Changing a minibinder against a Micromonosporaceae DNA-binding protein

The target is a DNA-binding protein from Micromonosporaceae, possibly a single domain of it: MGETPPVSWRLDDLAATGDLAKEHGVHNSTIVSWSTRYADFPAPLRILSTGPVYSKEQVKRWHDGRTWLPGRPRKPRSVQP

The starting design, an 82-residue minibinder that serves as the first template: SNLKSKLKIFLEILEEIALEPQPADEEINQIVNSVSELASKGAFKSEKDKARIVSALREIARKASPSKRRALFEAIRLVRNA

All structures and binding effects described here are computed estimates, and none has been tested by experiment.

Problem: Ser5, in the binder's first helix, grazes the target's Asp19. What does Ser5Gly do?

Solution: The variant is predicted to bind about as tightly as the template, which is kept. Gly5 has no lasting contact with the target, while the binder's Gln30 gains a hydrogen bond to target Ser8. The serine's light touch probably contributes little in this design.

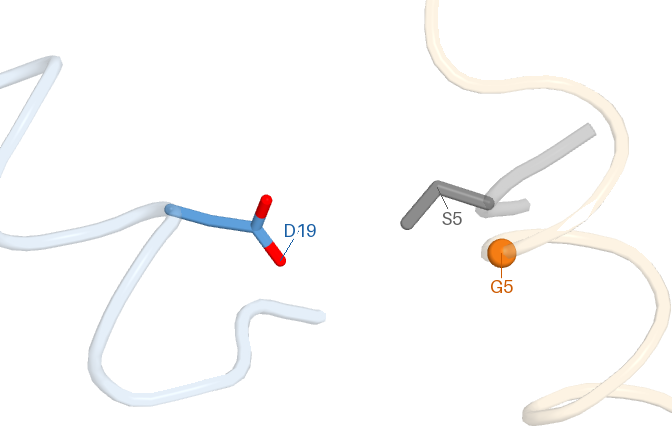
Ser5Gly beside target Asp19, with the old side chain in gray, the new one in orange and target residues in blue. Dashes in these pictures mark polar contacts in a single prediction; the text counts only contacts that most of the models share.

Problem: Lys41, in the binder's second helix, makes only glancing contact with target Asp12. How does Lys41Trp compare?

Solution: Predicted binding is essentially unchanged, and the template stays. Despite its size, Trp41 merely brushes target Leu11 and Asp12, and the binder's Phe10 loses contact with target Trp9. Position 41 seems too peripheral for a large ring to bury much surface.

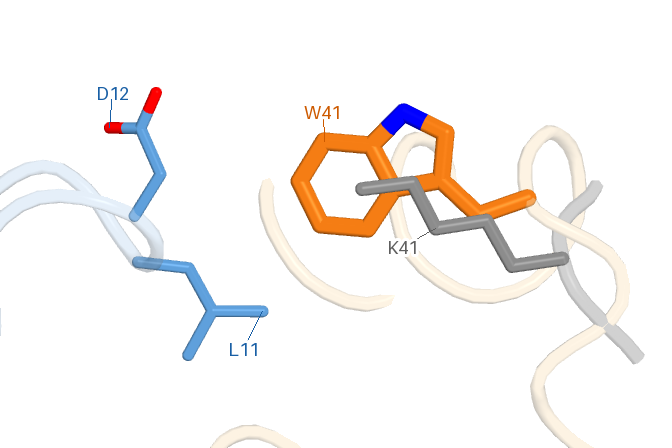
Lys41Trp with target Leu11 and Asp12.

Problem: The binder's Lys6 lies against target Leu11 and Asp12 and forms a salt bridge with the latter. Its Glu26, in the second helix, hydrogen-bonds to target Ser8. What follows from Lys6Arg together with Glu26Gln?

Solution: The pair makes no clear difference to predicted binding and is not adopted. Arg6 still rests on Leu11, but lacks the salt bridge and sits near the target's positive Lys56. Gln26 skims target Pro6, Val7 and Ser8. Neither original polar contact appears essential, although the two changes could mask each other.

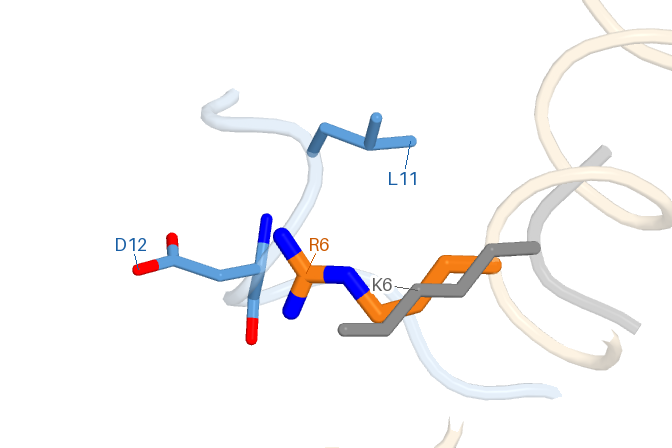
Lys6Arg with target Leu11 and Asp12.

Problem: Glu37, in the binder's second helix, rests against target Leu11, close to the negatively charged Asp12. What is the effect of Glu37Leu?

Solution: This variant is predicted to bind much more tightly and becomes the template. Leu37 itself only grazes Asp12, so the gain probably comes from removing repulsion between two carboxylates more than from new packing. Elsewhere, the binder's Glu27 gains a hydrogen bond to target Trp9, its Phe10 loses touch with that tryptophan, and its Lys6 now lies near target Lys56.

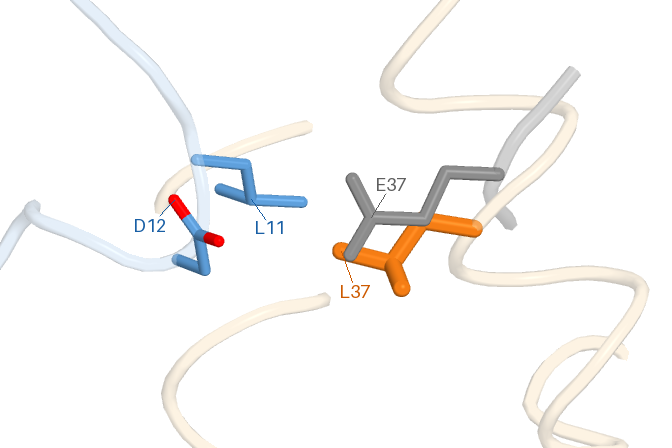
Glu37Leu with target Leu11 and Asp12.

Problem: In this template, the binder's Lys6 touches target Leu11 and has the like-charged Lys56 of the target nearby. How does Lys6Phe fare?

Solution: It is predicted to bind more weakly, so Lys6 stays. Phe6 lies against Leu11 and Asp12, but the hydrogen bond from the binder's Glu12 to target Thr50 disappears. A broad, rigid ring may fit this spot less well than a flexible chain, outweighing any benefit from removing the charge.

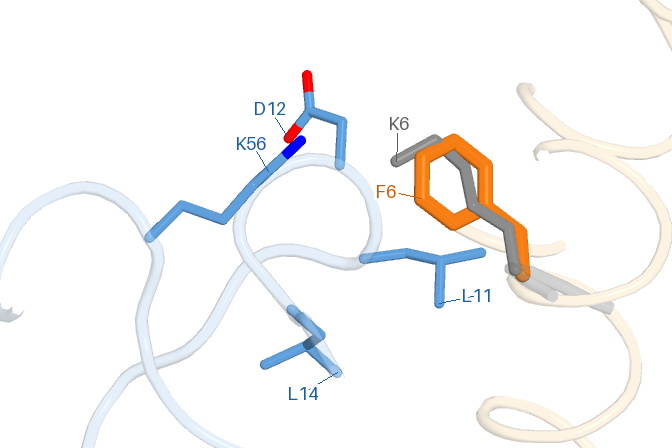
Lys6Phe with target Leu11, Asp12, Leu14 and Lys56.

Problem: Glu27, in the binder's second helix, touches target Pro6, hydrogen-bonds to Trp9 and forms a salt bridge with Arg46. The binder's Ile31 lightly contacts the same tryptophan. What happens with Glu27Trp and Ile31Val?

Solution: The variant is predicted to bind far more weakly and is set aside. Trp27 lies against target Pro5, Pro6 and Trp9 but makes neither polar bond. Val31 falls out of contact, and the binder's Ile13 no longer leans on Arg46. Losing the carboxylate is a plausible cause, though this pair cannot separate it from the shortening at position 31.

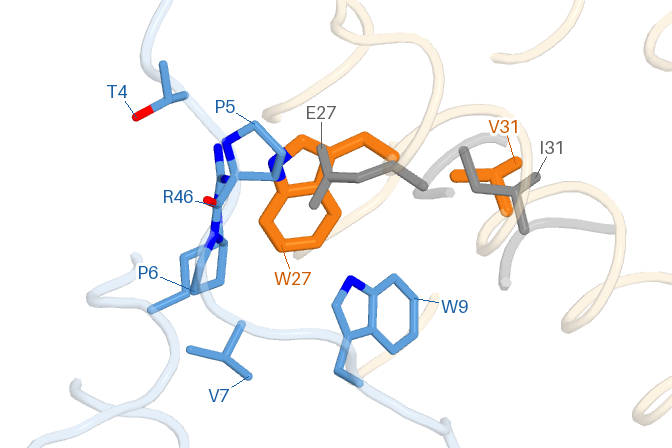
Glu27Trp and Ile31Val with target residues including Pro5, Pro6, Trp9 and Arg46.

Problem: Glu20, in the loop after the binder's first helix, just reaches target Arg46, while Gln30, in its second helix, sits against target Trp9. What do Glu20Asp and Gln30Ile do together?

Solution: The two changes give a design predicted to bind more weakly, and the template stands. The shorter Asp20 makes no stable contact. Ile30 meets target Ser8 and Trp9, and the binder's Glu26 settles against target Val7. The cost could come from drawing an acid away from Arg46, from replacing a polar amide with a branched hydrocarbon, or from both.

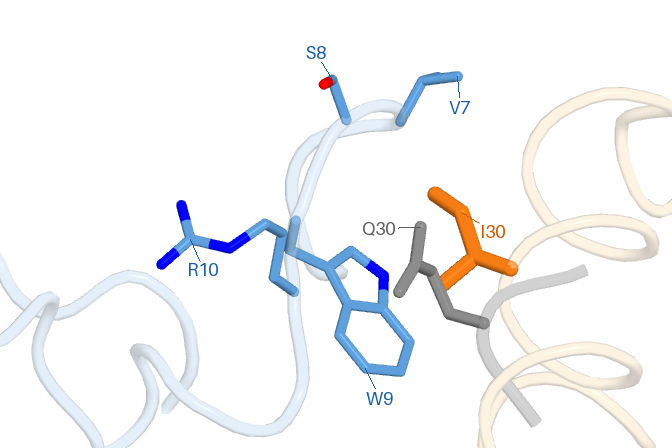
Gln30Ile with target Val7, Ser8, Trp9 and Arg10.

Problem: The binder's Glu27 contacts target Pro6 and makes its polar bonds to Trp9 and Arg46. What does Glu27Ile do on its own?

Solution: Much weaker binding is predicted, and the change is dropped. The model cannot place this variant on the target reliably, so no new contacts can be described. Isoleucine can neither accept a hydrogen bond nor pair with arginine, which suggests that these interactions help position the binder.

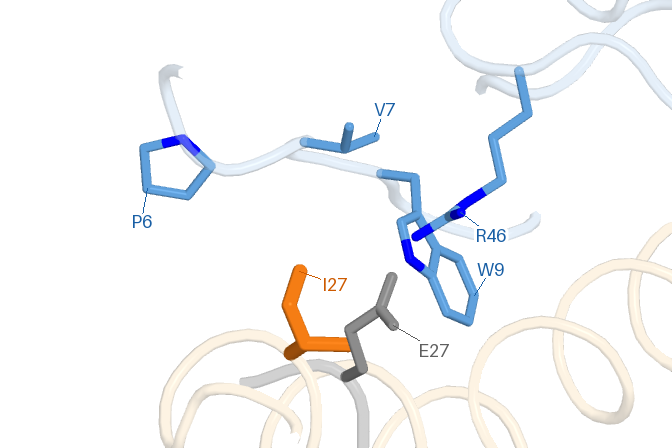
Glu27Ile with target Pro6, Val7, Trp9 and Arg46.

Problem: Lys6 lies early in the binder's first helix, against target Leu11 and near Lys56. What is the outcome of Lys6Pro?

Solution: The proline variant is predicted to bind far more weakly, leaving the template in place. Pro6 still touches Leu11, but contacts shift along the helix. The binder's Glu12 loses target Leu48 and Ser49, and its Glu16 trades a salt bridge with Arg46 for contact with Leu48. New contacts from binder Phe10 and Gln30 to target Trp9 do not compensate. Proline lacks the backbone NH used in helical hydrogen bonding and probably disturbs how this helix sits.

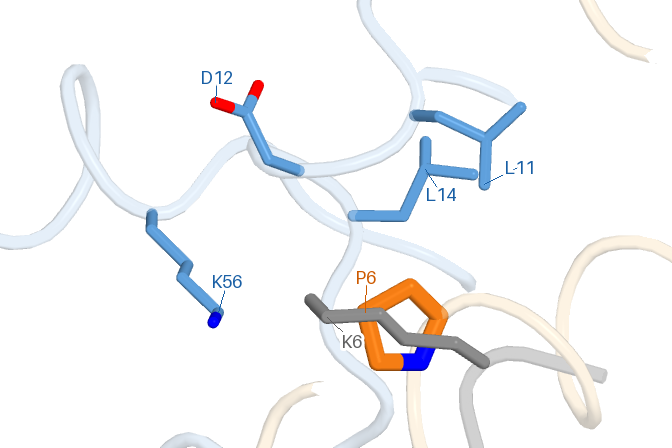
Lys6Pro with target Leu11, Asp12, Leu14 and Lys56.

Problem: In the binder's first helix, Lys8 touches target Thr50, and Ile13 nestles against target Trp9, Arg46 and Leu48. How does Lys8His with Ile13Phe compare?

Solution: Together they are predicted to bind much more weakly, and neither is kept. His8 loses contact with the target. Phe13 keeps the isoleucine's partners and also reaches target Leu14, Leu45 and Val53. However, the binder's Ser5, Ile9 and Glu12 lose interactions with target Asp19, Ala15 and Thr50, respectively. The larger ring may push the helix out of place, though His8 could share the blame. Touching more residues need not mean a better fit.

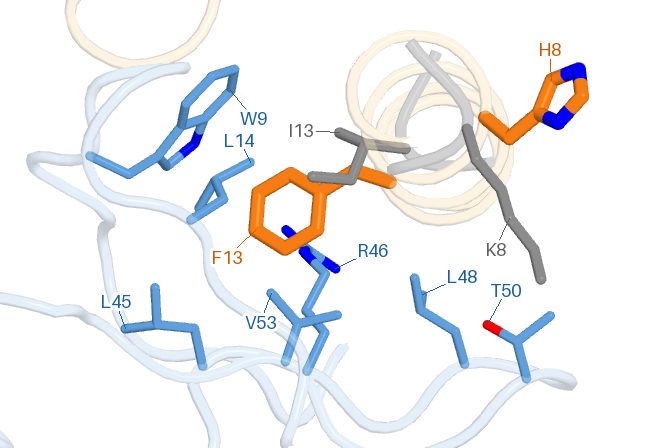
Ile13Phe and Lys8His with target residues including Trp9, Leu14, Arg46, Leu48 and Thr50.

Problem: The binder's Glu27 reaches target Pro6, Trp9 and Arg46. What is expected of Glu27Asp?

Solution: The variant is predicted to bind about as tightly, and the template retains Glu27. Asp27 gives up Pro6 but preserves the hydrogen bond to Trp9 and the salt bridge with Arg46. The binder's Glu12 and Glu16 lose their bonds to target Ser49 and Arg46 without evident net cost. At position 27, the carboxylate seems to matter more than chain length.

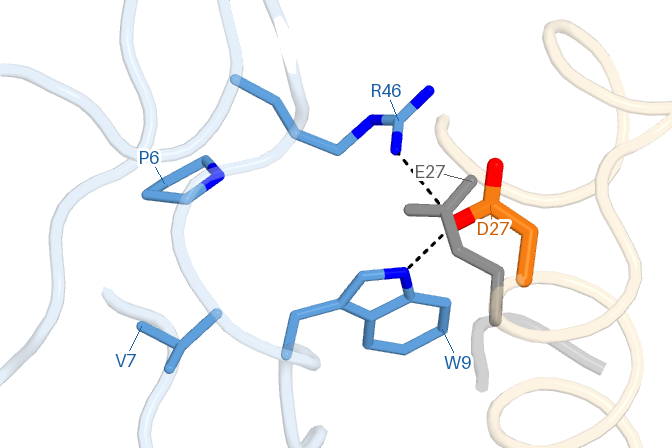
Glu27Asp with target Pro6, Val7, Trp9 and Arg46.

Problem: The binder's Ile13 sits among target Trp9, Leu48 and Arg46. What does Ile13Arg do?

Solution: With arginine here, the binder is predicted to bind far more weakly, so Ile13 remains. No dependable bound arrangement emerges. The likely difficulty is that a long, positive side chain would have to enter a largely nonpolar patch beside the target's own positive Arg46.

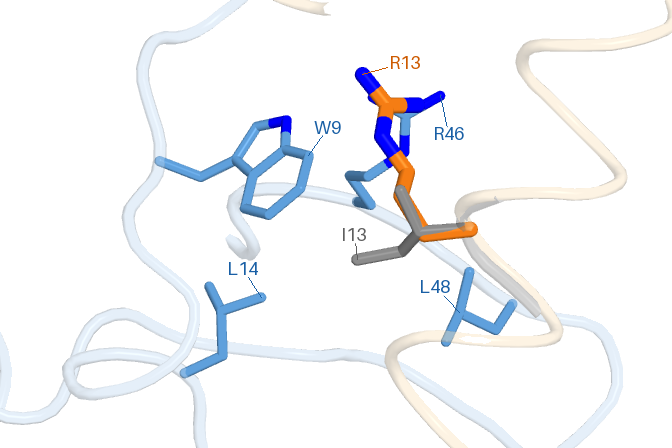
Ile13Arg, laid onto the template's pose, with target Trp9, Leu14, Arg46 and Leu48.

Problem: In the binder's second helix, Glu26 has no persistent target contact in this template, and Leu38 rests on target Leu11. What comes of Glu26Arg with Leu38Val?

Solution: This combination is predicted to bind much more weakly and is discarded. Arg26 brushes target Pro5 and Ser8, while the shorter Val38 hardly reaches Leu11. The binder's Glu27 and Glu12 lose hydrogen bonds to target Trp9 and Ser49, although its Phe10 and Ile13 gain nonpolar contacts. Thinner packing around Leu11 and the charge reversal beside Glu27 are both possible causes.

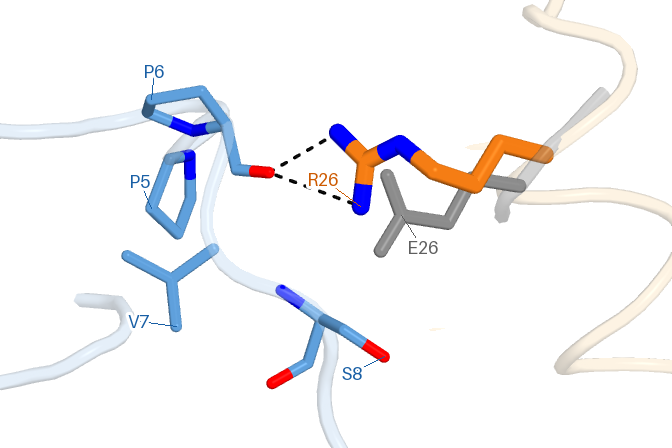
Glu26Arg with target Pro5, Pro6, Val7 and Ser8.

Problem: Glu16, in the binder's first helix, forms a salt bridge with target Arg46. How does Glu16Arg affect binding?

Solution: Predicted binding stays about level, and the template is unchanged. Arg16 hydrogen-bonds to the backbone of target Ile47 and lies against Leu48, while the binder's Glu12 shifts from target Thr50 to Ser49. The new interactions along this target strand may make up for the lost salt bridge.

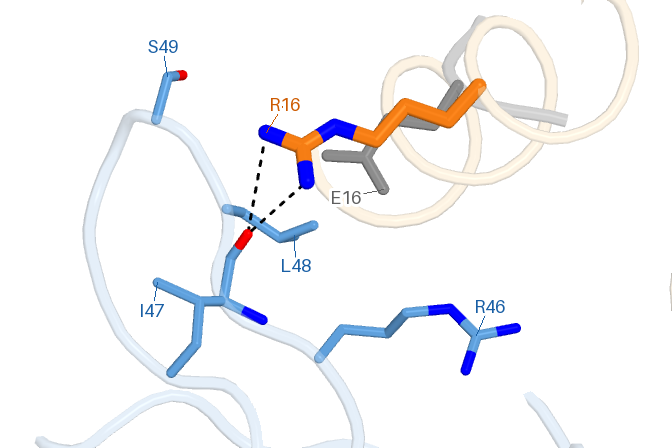
Glu16Arg with target Arg46, Ile47, Leu48 and Ser49.

Problem: Ile17, in the binder's first helix, lightly touches target Trp9 and Arg46. Ser36, in its second helix, makes no regular contact with the target. What do Ile17Val and Ser36Glu do together?

Solution: The variant is predicted to bind more tightly, and both changes enter the template. Val17 only grazes Arg46, and Glu36 stays clear of the target, so the contacts do not explain the gain. Glutamate generally suits helices better than serine, but neither change can be credited alone.

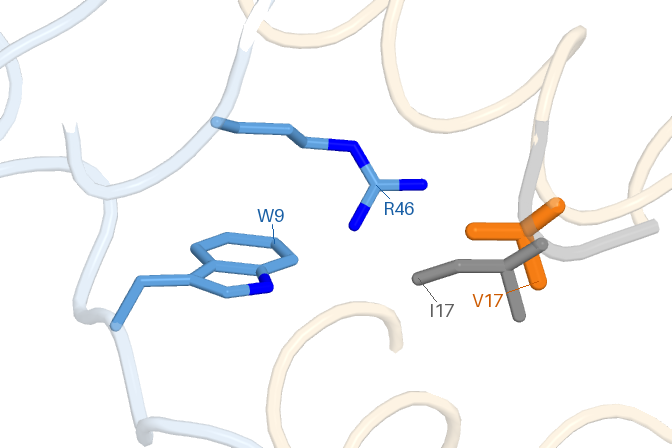
Ile17Val with target Trp9 and Arg46.

Problem: Asn2, at the binder's N-terminal end, has no settled contact with the target. The binder's Glu27 still bonds to target Trp9 and Arg46. What is the result of Asn2Gln with Glu27Phe?

Solution: The pair is predicted to bind far more weakly and is not carried forward. Gln2 also stays off the target, and Phe27 merely skims Trp9, making neither polar bond. Given the result with isoleucine, position 27 is the likelier cause, although Gln2 is not tested separately.

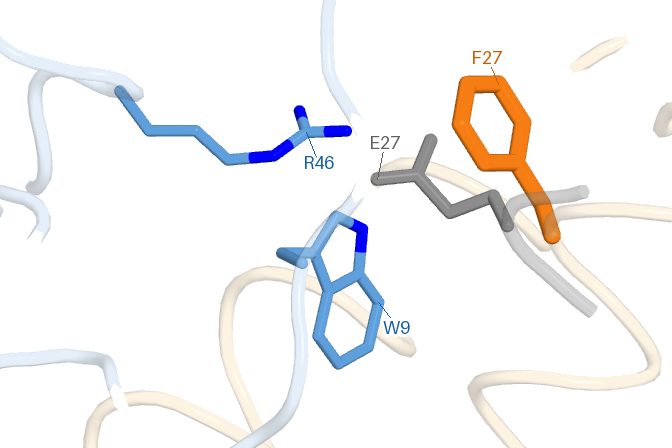
Glu27Phe with target Trp9 and Arg46.

Problem: The binder's Glu16 pairs with target Arg46 in the present template too. How does Glu16Ile fare?

Solution: It is predicted to bind more weakly, so Glu16 is retained. Ile16 makes only faint contact with target Arg46 and Leu48, and the binder's Ile9, Glu12 and Ile13 lose packing against target Ala15, Thr50 and Leu48, respectively. Unlike arginine, isoleucine offers no hydrogen bond in place of the salt bridge, which may explain the difference.

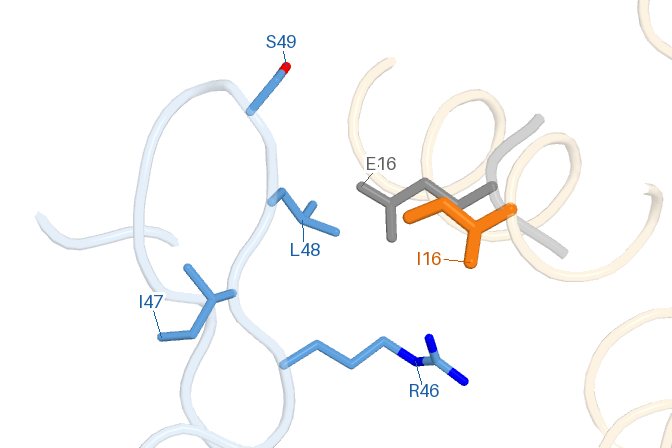
Glu16Ile with target Arg46, Ile47, Leu48 and Ser49.

Problem: The binder's Glu27 links target Trp9 and Arg46 through its carboxylate. What does Glu27Met do?

Solution: The methionine variant is predicted to bind much more weakly, and the template holds. Met27 lies against target Pro5 and Trp9 but forms neither polar bond. Because methionine resembles glutamate in length and flexibility, the missing carboxylate is a better explanation than shape.

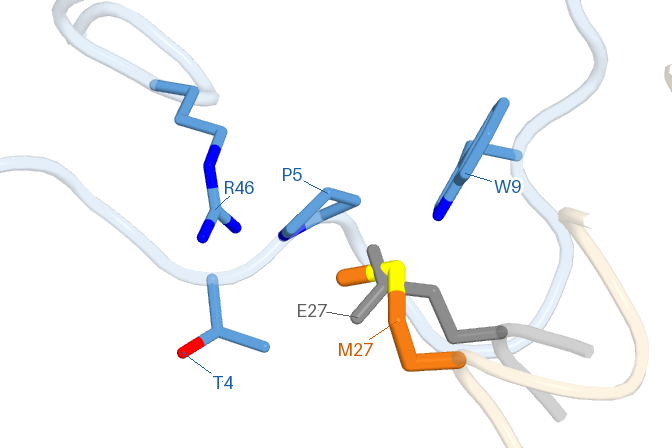
Glu27Met with target Thr4, Pro5, Trp9 and Arg46.

Problem: The binder's Lys6 now lies against target Leu11 and Asp12, hydrogen-bonds to the Asp12 backbone and remains near target Lys56. What is the effect of Lys6Met?

Solution: This variant is predicted to bind more tightly and becomes the template. Met6 gives up the hydrogen bond but keeps contact with Leu11 and Asp12, and the binder's Gln30 gains contact with target Ser8. Methionine probably preserves lysine's slender, flexible fit while removing a positive charge near Lys56. Arginine retains that charge, and phenylalanine and proline lack that shape.

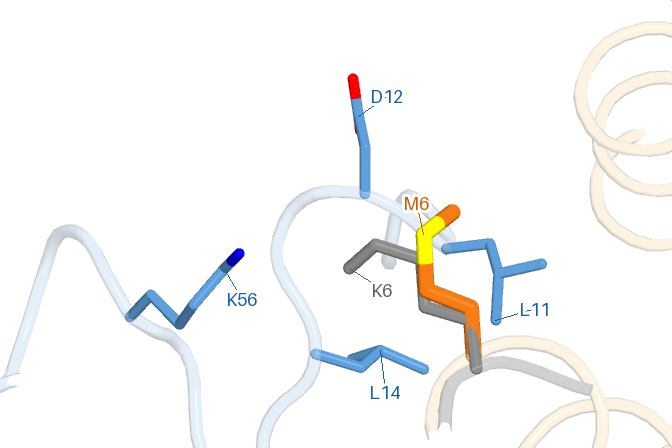
Lys6Met with target Leu11, Asp12, Leu14 and Lys56.

The best design overall carries Lys6Met, Ile17Val, Ser36Glu and Glu37Leu. It has a confidently modeled interface and is predicted to bind much more tightly than the starting design: SNLKSMLKIFLEILEEVALEPQPADEEINQIVNSVELLASKGAFKSEKDKARIVSALREIARKASPSKRRALFEAIRLVRNA

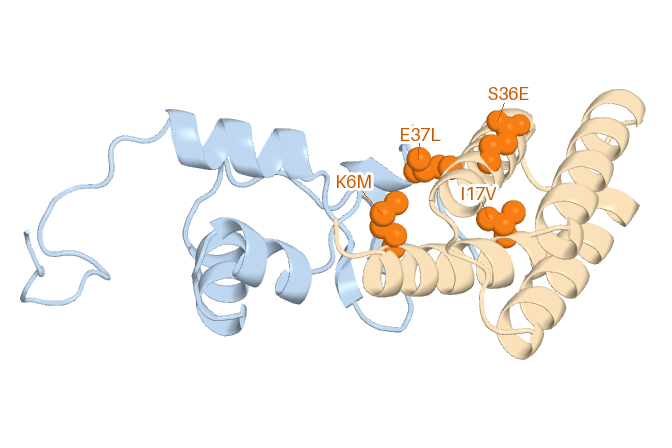
The whole final complex, with the target in pale blue, the binder in pale orange and the side chains that differ from the start as orange spheres.

For this target, the predictions favor a binder that pairs nonpolar packing with well-placed acids. Binder position 27 needs a carboxylate, from glutamate or aspartate, to engage target Trp9 and Arg46. Every variant with a nonpolar residue there is predicted to bind far more weakly. The binder's Glu16 and Glu20 also pair with Arg46, and position 16 accepts arginine, which finds another hydrogen bond, better than isoleucine. At position 13, the models favor keeping isoleucine against target Trp9, Arg46 and Leu48. Arginine is to be avoided there, and phenylalanine is suspect, though tried only alongside another change.

Around target Leu11 and Asp12, the predictions favor uncharged, aliphatic side chains, with methionine at binder position 6 and leucine at 37. The binder's Phe10, Ser34 and Leu38 complete the packing around Leu11, and its Ile9, Glu12 and Gln30 support the interface, though none is tested alone. The models disfavor an acid at position 37 beside target Asp12, a ring or proline at position 6, and extra nonpolar contact gained at the expense of the polar bonds to target Trp9 and Arg46.